Biochemist: The target is the N-terminal domain-containing protein of a PadR transcription regulator from Steroidobacteraceae.

Target sequence: MKRQHLSQTELMVMLAILRLGREAYGVPIADEIDKRTGRELAIGVVYSTLGRLEEDALVRSETGEATAARGGRAKTYFELTAKGLKQVRETQRSLQSLWNGIPQLRSDSA

Starting nanobody, numbered sequentially: QVQLVESGGGPVEAGGSLRLSCAASGRTADQYNLAWFRQAPGKEREFLSVLFWRSGRASIADSVKGRFTMSRDPAKITVYLQMNGLKPEDTAVYYCAARPIQIYDDSGDLSLYSDWGQGTQVTVSS

Computed backbone of the complex, before any changes:
């Protein structure tokens, strides 16, 4: 079945990848989401979400070089594909269309 | 934002070799994967290769696979394009380009590259 839009968790994980840049691997992804939204996602949920996103070709993984600064262990980093970027933009546009014009959600009327 | 400076171009005889360099600088230069493109007169820019900075792995376009290789100096933010077996049809301006490290592409989608060098001319004579 072809998906139309990203789930909330998928969107948050993909946005965290975009925000983190060079440091986009499992633990920092979970930390960025918690820091920005207050949502504490278990690391297993983050990795299962990344797996589904990679299966759908929305992200790709890349194993970095091990360095002494990281205790010699290589990290697996995640990057958005062009398809993933398109899906983020489409999801954002759809959500913004639904958000527009709701007085109860304006920041100055809270 | 990253500033890119290519060097190493020039004239070369057919069958010869050249090594191009691209030095990246700027506050966030380590936040990019670096790629090589070329543009012959009257043609569109052609993707040649990209180096994934975190791994050191390179992806090379089929059109030049076996003749061109890409590498890096991890102590400097510098990438190289080693070009062997050069042909007159390799004559072009060769460009270094930067793509944000969080975006995957190995097909040379120009829309994903925001920072470009000024280019270095390679001229292959018969």
């Amino acid at each position: 079945m072809k998906r139309q839009h990203l789930s909330q968790t998928e969107l948050m994980v993909m946005l965290a990848i975009l925000r983190l840049g060079r440091e986009a691997y499992g633990v920092p992804i979970a930390d960025e989401i918690d820091k920005r939204t207050g949502r504490e996602l278990a690391i297993g949920v983050v990795y299962s979400t990344l797996g589904r996103l990679e299966e759908d070709a929305l992200v790709r993984s890349e194993t970095g070089e091990a360095t002494a600064a990281r205790g010699g262990r290589a990290k697996t980093y995640f990057e958005l594909t062009a398809k993933g970027l398109k899906q983020v933009r489409e999801t954002q546009r759809s959500l913004q269309s639904l958000w527009n014009g709701i007085p109860q959600l304006r920041s100055d009327s809270a | 934002q990253v500033q890119l400076v290519e060097s190493g171009g020039g004239p070369v005889e057919a069958g010869g070799s050249l090594r191009l360099s691209c030095a990246a600088s700027g506050r966030t230069a380590d936040q990019y994967n670096l790629a090589w493109f070329r543009q012959a007169p009257g043609k569109e820019r052609e993707f040649l290769s990209v180096l994934f900075w975190r791994s050191g792995r390179a992806s090379i376009a089929d059109s030049v696979k076996g003749r061109f290789t890409m590498s890096r100096d991890p102590a400097k933010i510098t990438v190289y394009l080693q070009m062997n077996g050069l042909k007159p049809e390799d004559t072009a301006v060769y460009y270094c380009a930067a793509r944000p490290i969080q975006i995957y592409d190995d097909s040379g989608d120009l829309s994903l590259y925001s920072d470009w060098g000024q280019g270095t001319q390679v001229t292959v004579s018969s």

All structures and binding effects here are computed predictions, and none come from measurements.

The first round is Y104H. In the binder's CDR3, Y104 lies against target R60, E79 and T81 and pairs its backbone with L80. Is the variant predicted to hold on any differently?

Structural biologist: Not really, so the parent sequence stays. Histidine keeps the backbone pairing and the packing with R60 and E79, and trades the T81 contact for a hydrogen bond to E79. The gain and loss may cancel.

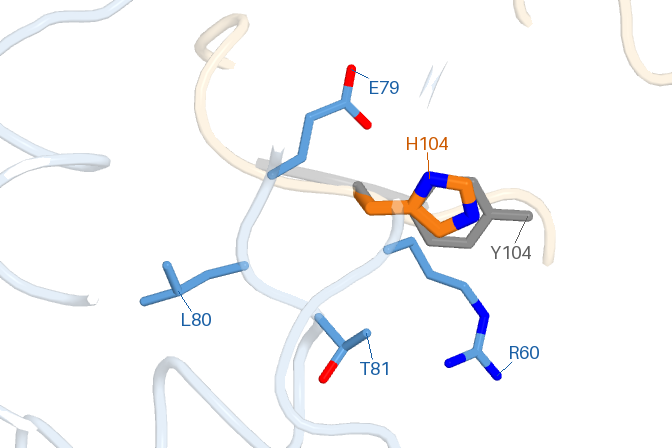
Y104H beside target R60, E79, L80 and T81, with the old side chain gray, the new one orange and target residues blue. Only one of the repeated predictions is pictured each time, with dashes for its possible hydrogen bonds; the discussion ignores those that don't recur across predictions.

Biochemist: Next come Y104D and I101V, also in CDR3, where I101 rests on the target's loop at G21 and R22. Is predicted binding tighter or looser than the parent's?

Structural biologist: Far looser, and both are dropped. The model finds no reliable placement for the binder. Valine could leave a gap, and aspartate could repel target E79, but this pair can't separate those effects.

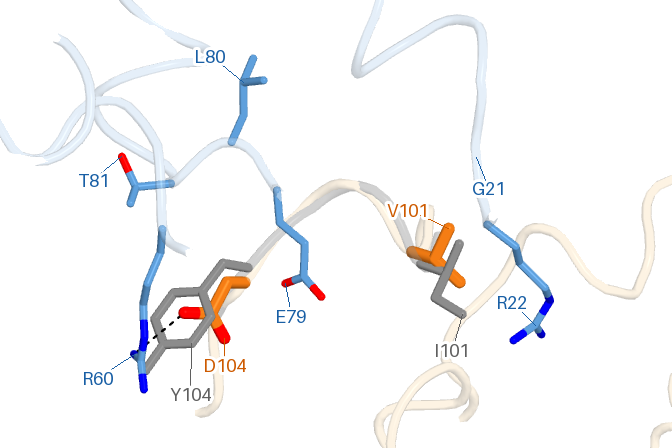
Y104D and I101V with target G21, R22, R60 and E79.

Biochemist: What's the likely effect of I101L with F52Y? In CDR2, F52 only grazes target E62 and E79.

Structural biologist: A predicted loss in binding, so neither is kept. Tyrosine stays just as peripheral. Leucine touches target R22 but not G21, and binder Q31 and R54 lose their hydrogen bonds to R22's backbone. Leucine's different branching may fit the loop poorly, though F52Y could contribute.

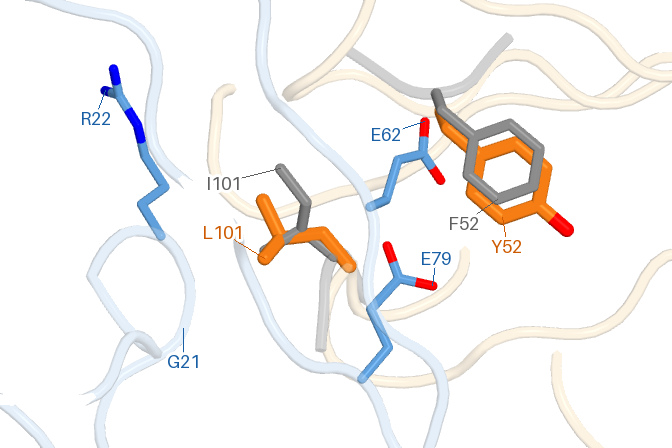
I101L and F52Y with target G21, R22, E62 and E79.

Biochemist: R57 in CDR2 forms a salt bridge with target E62. Could R57M give a tighter hold?

Structural biologist: No, the predicted hold stays similar, and R57 remains. Methionine makes no lasting contact, but binder R54 picks up a salt bridge to E62, which may compensate.

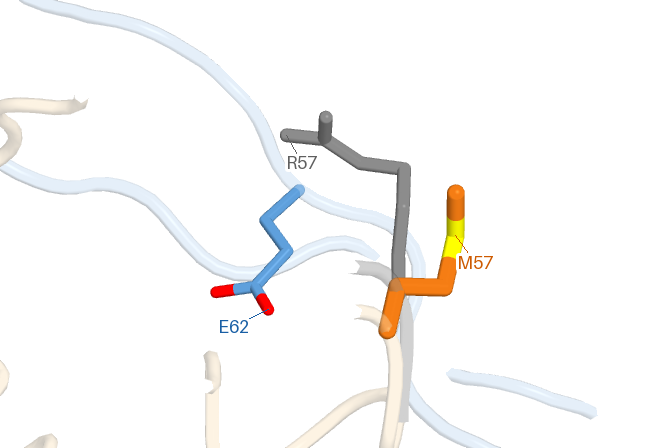
R57M near target E62.

Biochemist: Would you expect F52L with L112M to loosen the hold? F52 sits at the fringe of target E62 and E79, and L112 in CDR3 just brushes target L85.

Structural biologist: No, the computed hold is about the same, and the parent stands. L52 settles against target E62, while M112 only skims A82 and L85. Binder R54 takes over the E62 salt bridge from R57, and S55 loses its packing there, so contacts seem merely reshuffled.

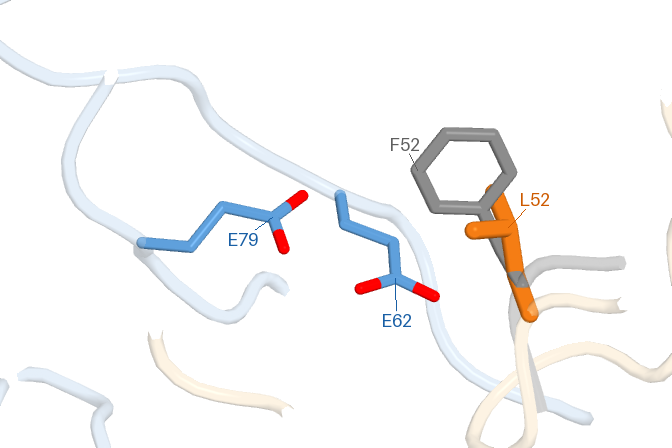
F52L beside target E62 and E79.

Biochemist: Now R54L with Y104V, which removes the ring beside target R60 and E79. In CDR2, R54 hydrogen-bonds to the backbone of target G21 and R22, leans on R22 and Y77, pairs backbones with E65 and forms a salt bridge with E79. Does the modelled hold change?

Structural biologist: Yes, it weakens greatly, with no trustworthy pose, and both are discarded. Leucine can't supply arginine's charge or side-chain hydrogen bonds, and valine covers less surface than tyrosine. Either could be responsible.

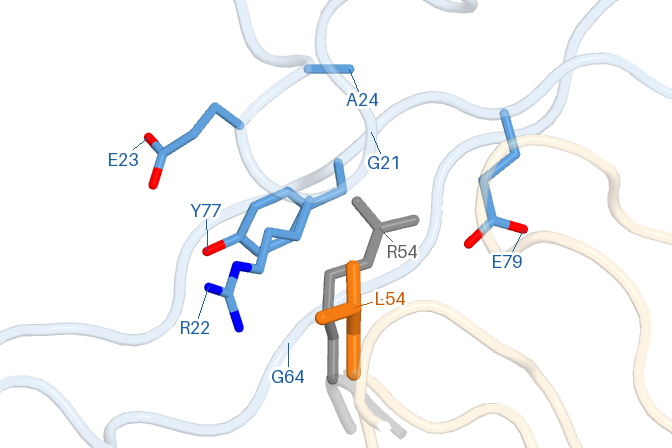
R54L among target G21, R22, Y77 and E79.

Biochemist: Take I101D alone, replacing the isoleucine against target G21 and R22. Tighter or looser in the prediction?

Structural biologist: Much looser, so I101 stays. No convincing complex emerges. One might hope for a salt bridge with R22, but this spot probably needs nonpolar packing, and burying a carboxylate is costly.

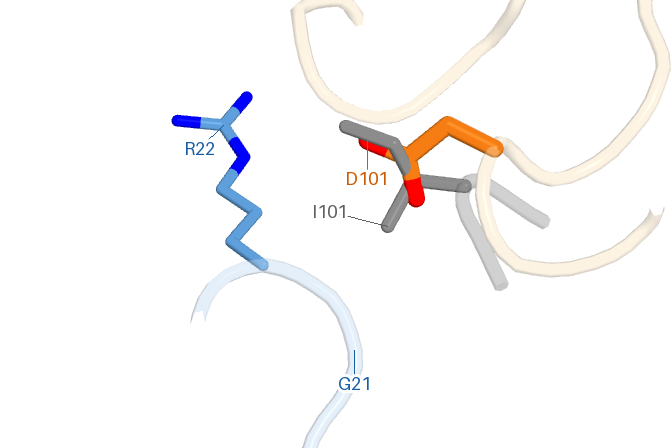
I101D next to target G21 and R22.

Biochemist: What should S55H with Q102N do? S55 in CDR2 touches and hydrogen-bonds to target E62. Q102 in CDR3 nestles against target L18 and G21, hydrogen-bonds to L18's backbone and pairs backbones with L80.

Structural biologist: Likely no real change in predicted binding, and neither is adopted. Both replacements preserve those contacts, and N102 also bonds to the backbone of target I17. Binder R54 loses its backbone bond to target E65, and R57 its bridge to E62, perhaps offsetting that gain.

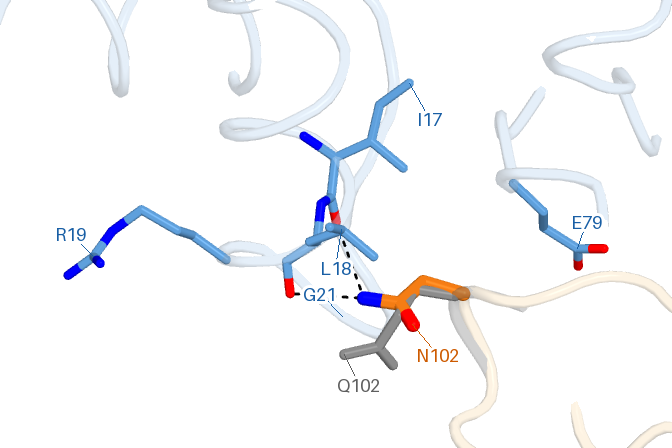
Q102N with target I17, L18 and G21.

Biochemist: Could Y104D by itself tighten the hold, with aspartate where tyrosine meets target R60, E79 and T81?

Structural biologist: No, the predicted hold is far looser, with no dependable pose, so it is rejected. This mutation is damaging even without I101V. Since histidine is tolerated, I infer that losing the ring, putting a negative charge near target E79, or both, is the problem.

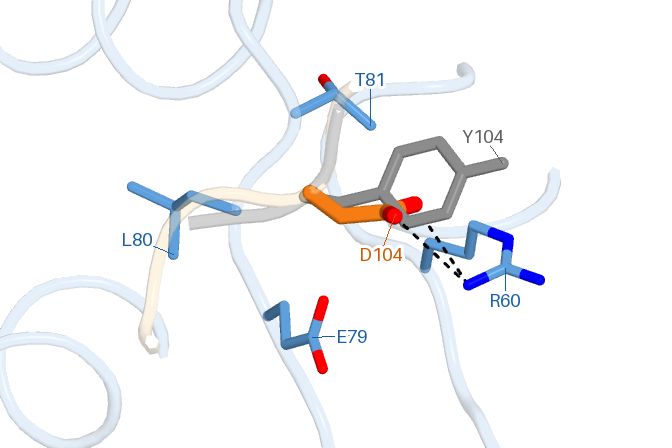
Y104D beside target R60, E79, L80 and T81.

Biochemist: N33 in CDR1 hardly reaches target E79, and W53 in CDR2 has no stable target contact. Would you expect N33T with W53N to loosen the hold?

Structural biologist: No, they are predicted to tighten it, and both enter the parent sequence. T33 makes no regular contact, but N53 hydrogen-bonds to target R22. Binder D30 exchanges its salt bridge with R22 for a backbone hydrogen bond, and framework K76 gains a bridge to target E65, despite approaching the like-charged R22. The new polar contacts may explain it, though this round can't divide the credit.

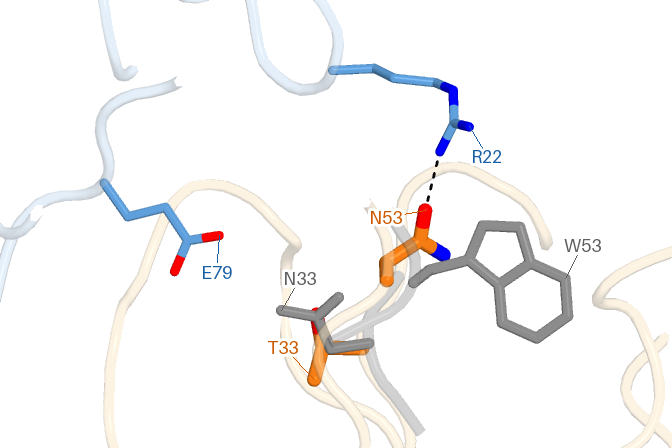
W53N and N33T with target R22 and E79.

Biochemist: If we swap in I101W, placing a big ring where isoleucine meets target G21 and R22, does the predicted hold differ?

Structural biologist: Yes, it drops sharply, and isoleucine is retained. The binder has no credible docked position. Tryptophan is probably too bulky, so hydrophobicity alone isn't enough here.

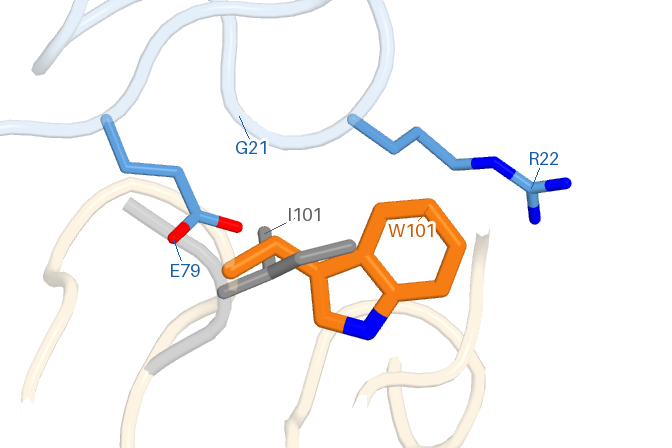
I101W near target G21, R22 and E79.

Biochemist: Next is T28N with Q102G. T28 in CDR1 has no consistent target contact, while Q102's side chain engages target L18 and G21. Is modelled binding tighter or looser?

Structural biologist: Far looser, and both are set aside. N28 still makes no firm contact, and G102 keeps only the backbone pairing with target L80. Binder I103 now meets target L18, but F52 leaves E62 and R57 nears the like-charged R60. Lost packing and a floppier CDR3 are plausible causes, although Q102G isn't isolated.

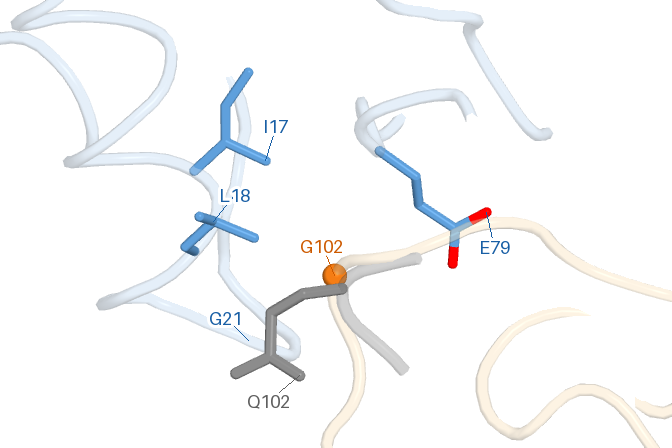
Q102G with target I17, L18 and G21.

Biochemist: What's the likely effect of I103L with Y104H? In CDR3, I103 contacts L85 on a target helix, and Y104 currently rests on target R60 and E79, its backbone paired with L80.

Structural biologist: A predicted gain, and both are carried forward. L103 still contacts L85. H104 keeps tyrosine's contacts, reaches target E62 and hydrogen-bonds to E79, suiting this charged strand surface. Y104H alone was neutral in the earlier parent, so the benefit may come from leucine, the combination or the changed background.

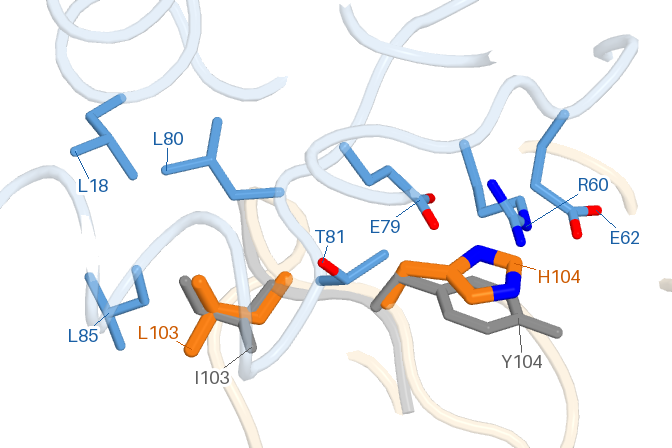
Y104H and I103L with target R60, E62, E79, L80 and L85.

Biochemist: Could R54Y with L103Y give a tighter hold? R54 links the target's G21 and R22 backbone to E79, and L103 sits on target L85.

Structural biologist: No, a much looser one is predicted, so the parent is unchanged. Y54 packs broadly against target R22, E62, Y77 and E79 and still bonds to G21, but loses the salt bridge and the R22 backbone bond, which binder Q31 now makes. Y103 touches target L18 and L85, while binder L112 leaves A82. Extra packing may not replace arginine's charge, or Y103 may crowd its site.

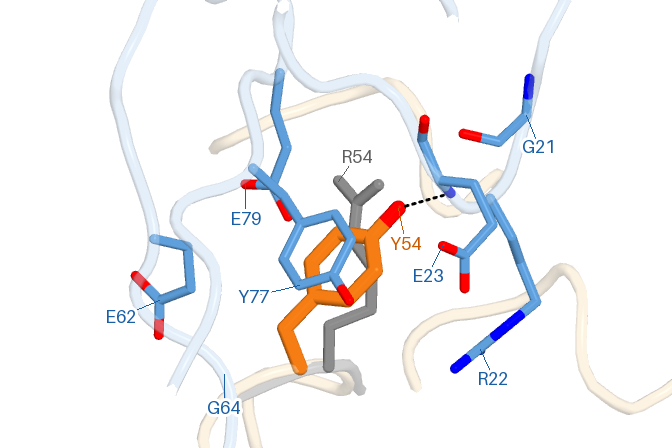
R54Y among target G21, R22, E62, Y77 and E79.

Biochemist: N53 hydrogen-bonds to target R22. Would you expect the reversal N53W to loosen the hold?

Structural biologist: Yes, it loosens in the prediction, and N53 stays. Tryptophan finds no steady partner, and binder K76 loses its bridge to target E65. With T33 still present, this isolates position 53 and suggests that asparagine contributed to the earlier gain.

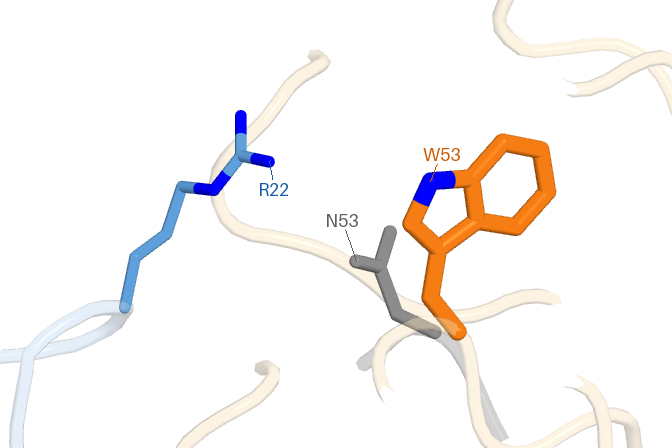
N53W near target R22.

Biochemist: Now I101L with L103A, changing the side chains against target G21 and R22 and against L85. Does the computed hold shift?

Structural biologist: Yes, it falls a long way, leaving no well-defined pose, and neither is kept. Leucine at 101 again accompanies a loss, and alanine is probably too short to reach L85. Their separate shares are unknown.

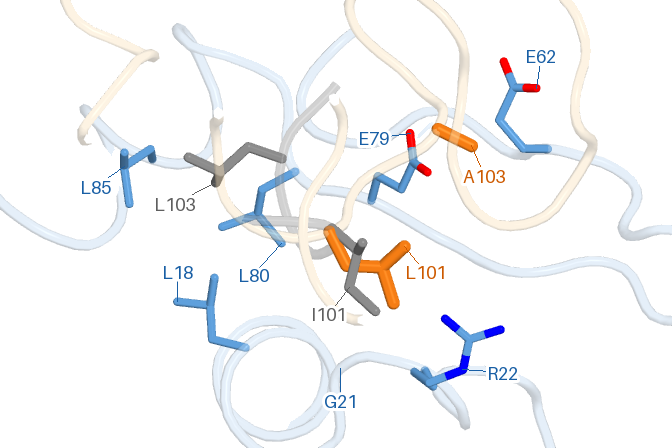
I101L and L103A laid onto the parent's pose, with target L18, G21, R22 and L85.

Biochemist: Q102 packs against target L18 and G21 and hydrogen-bonds to L18's backbone. Is Q102V predicted to bind more tightly or more loosely?

Structural biologist: More loosely, so glutamine remains. Valine preserves the packing and the backbone pairing with target L80 but can't make the side-chain hydrogen bond. That bond probably matters, since the tolerated asparagine variant keeps it and the glycine variant doesn't.

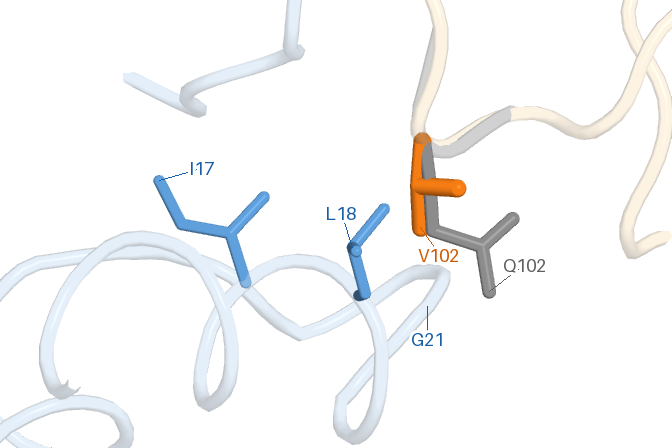
Q102V with target I17, L18 and G21.

Biochemist: R99 in CDR3 has no persistent contact with the target. What's the likely effect of R99L?

Structural biologist: A gain in predicted binding, and it joins the parent sequence. Leucine doesn't engage the target either, though binder R54 now also rests on target E62. The contacts don't really explain this; an indirect effect on CDR3's shape is possible.

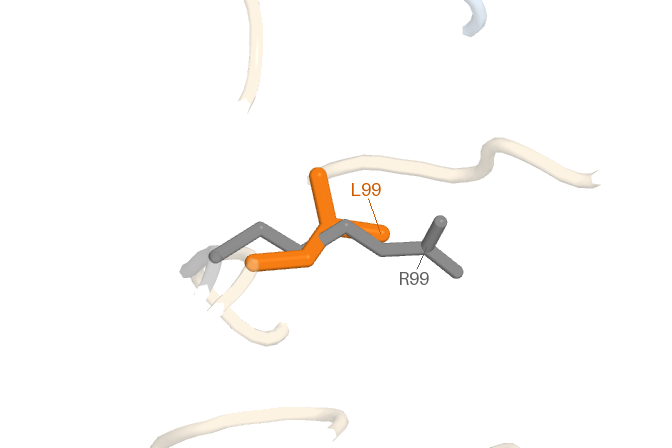
R99L, with no target residue close enough to be drawn.

Biochemist: Which design comes out best overall?

Structural biologist: The one carrying N33T, W53N, R99L, I103L and Y104H. It is predicted to bind far better than the start, with a confidently modelled interface.

Final sequence: QVQLVESGGGPVEAGGSLRLSCAASGRTADQYTLAWFRQAPGKEREFLSVLFNRSGRASIADSVKGRFTMSRDPAKITVYLQMNGLKPEDTAVYYCAALPIQLHDDSGDLSLYSDWGQGTQVTVSS

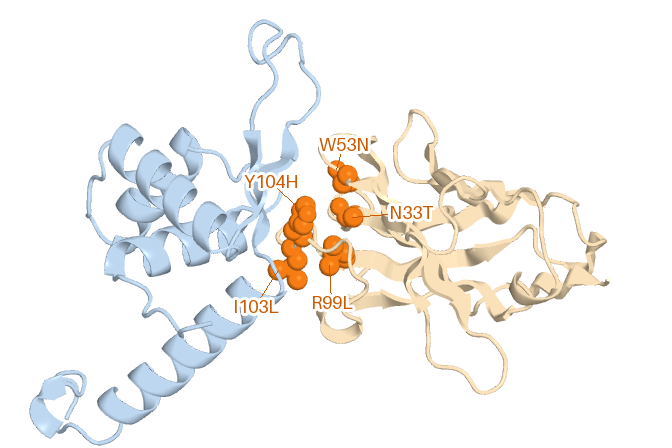
The whole final complex, with the target pale blue, the binder pale orange and side chains that differ from the start as orange spheres.

Biochemist: So what does this target want from a binder?

Structural biologist: The predictions favor a close-fitting CDR3 whose backbone pairs with target L80 at binder positions 102 and 104. They prefer isoleucine at 101 against target G21 and R22, and an amide at 102 to bond with L18's backbone. Position 103 suits a medium aliphatic side chain against target L85, and 104 a ring, histidine or tyrosine, over R60 and E79. Away from direct contact, leucine beats arginine at 99.

In CDR2, they favor asparagine at 53 for target R22. Arginine at 54 appears to anchor the target's loop to E79, although it was only replaced alongside other mutations. Binder R57, R72 and K76 complement the acidic target residues E62 and E65, but R57 seems dispensable, and 52 and 55 tolerate some change.

The predictions argue against aspartate at 101 or 104, tryptophan at 53 or 101, and side chains at 102 that can't hydrogen-bond. Even conservative changes at 101 look risky, though those were never tried alone.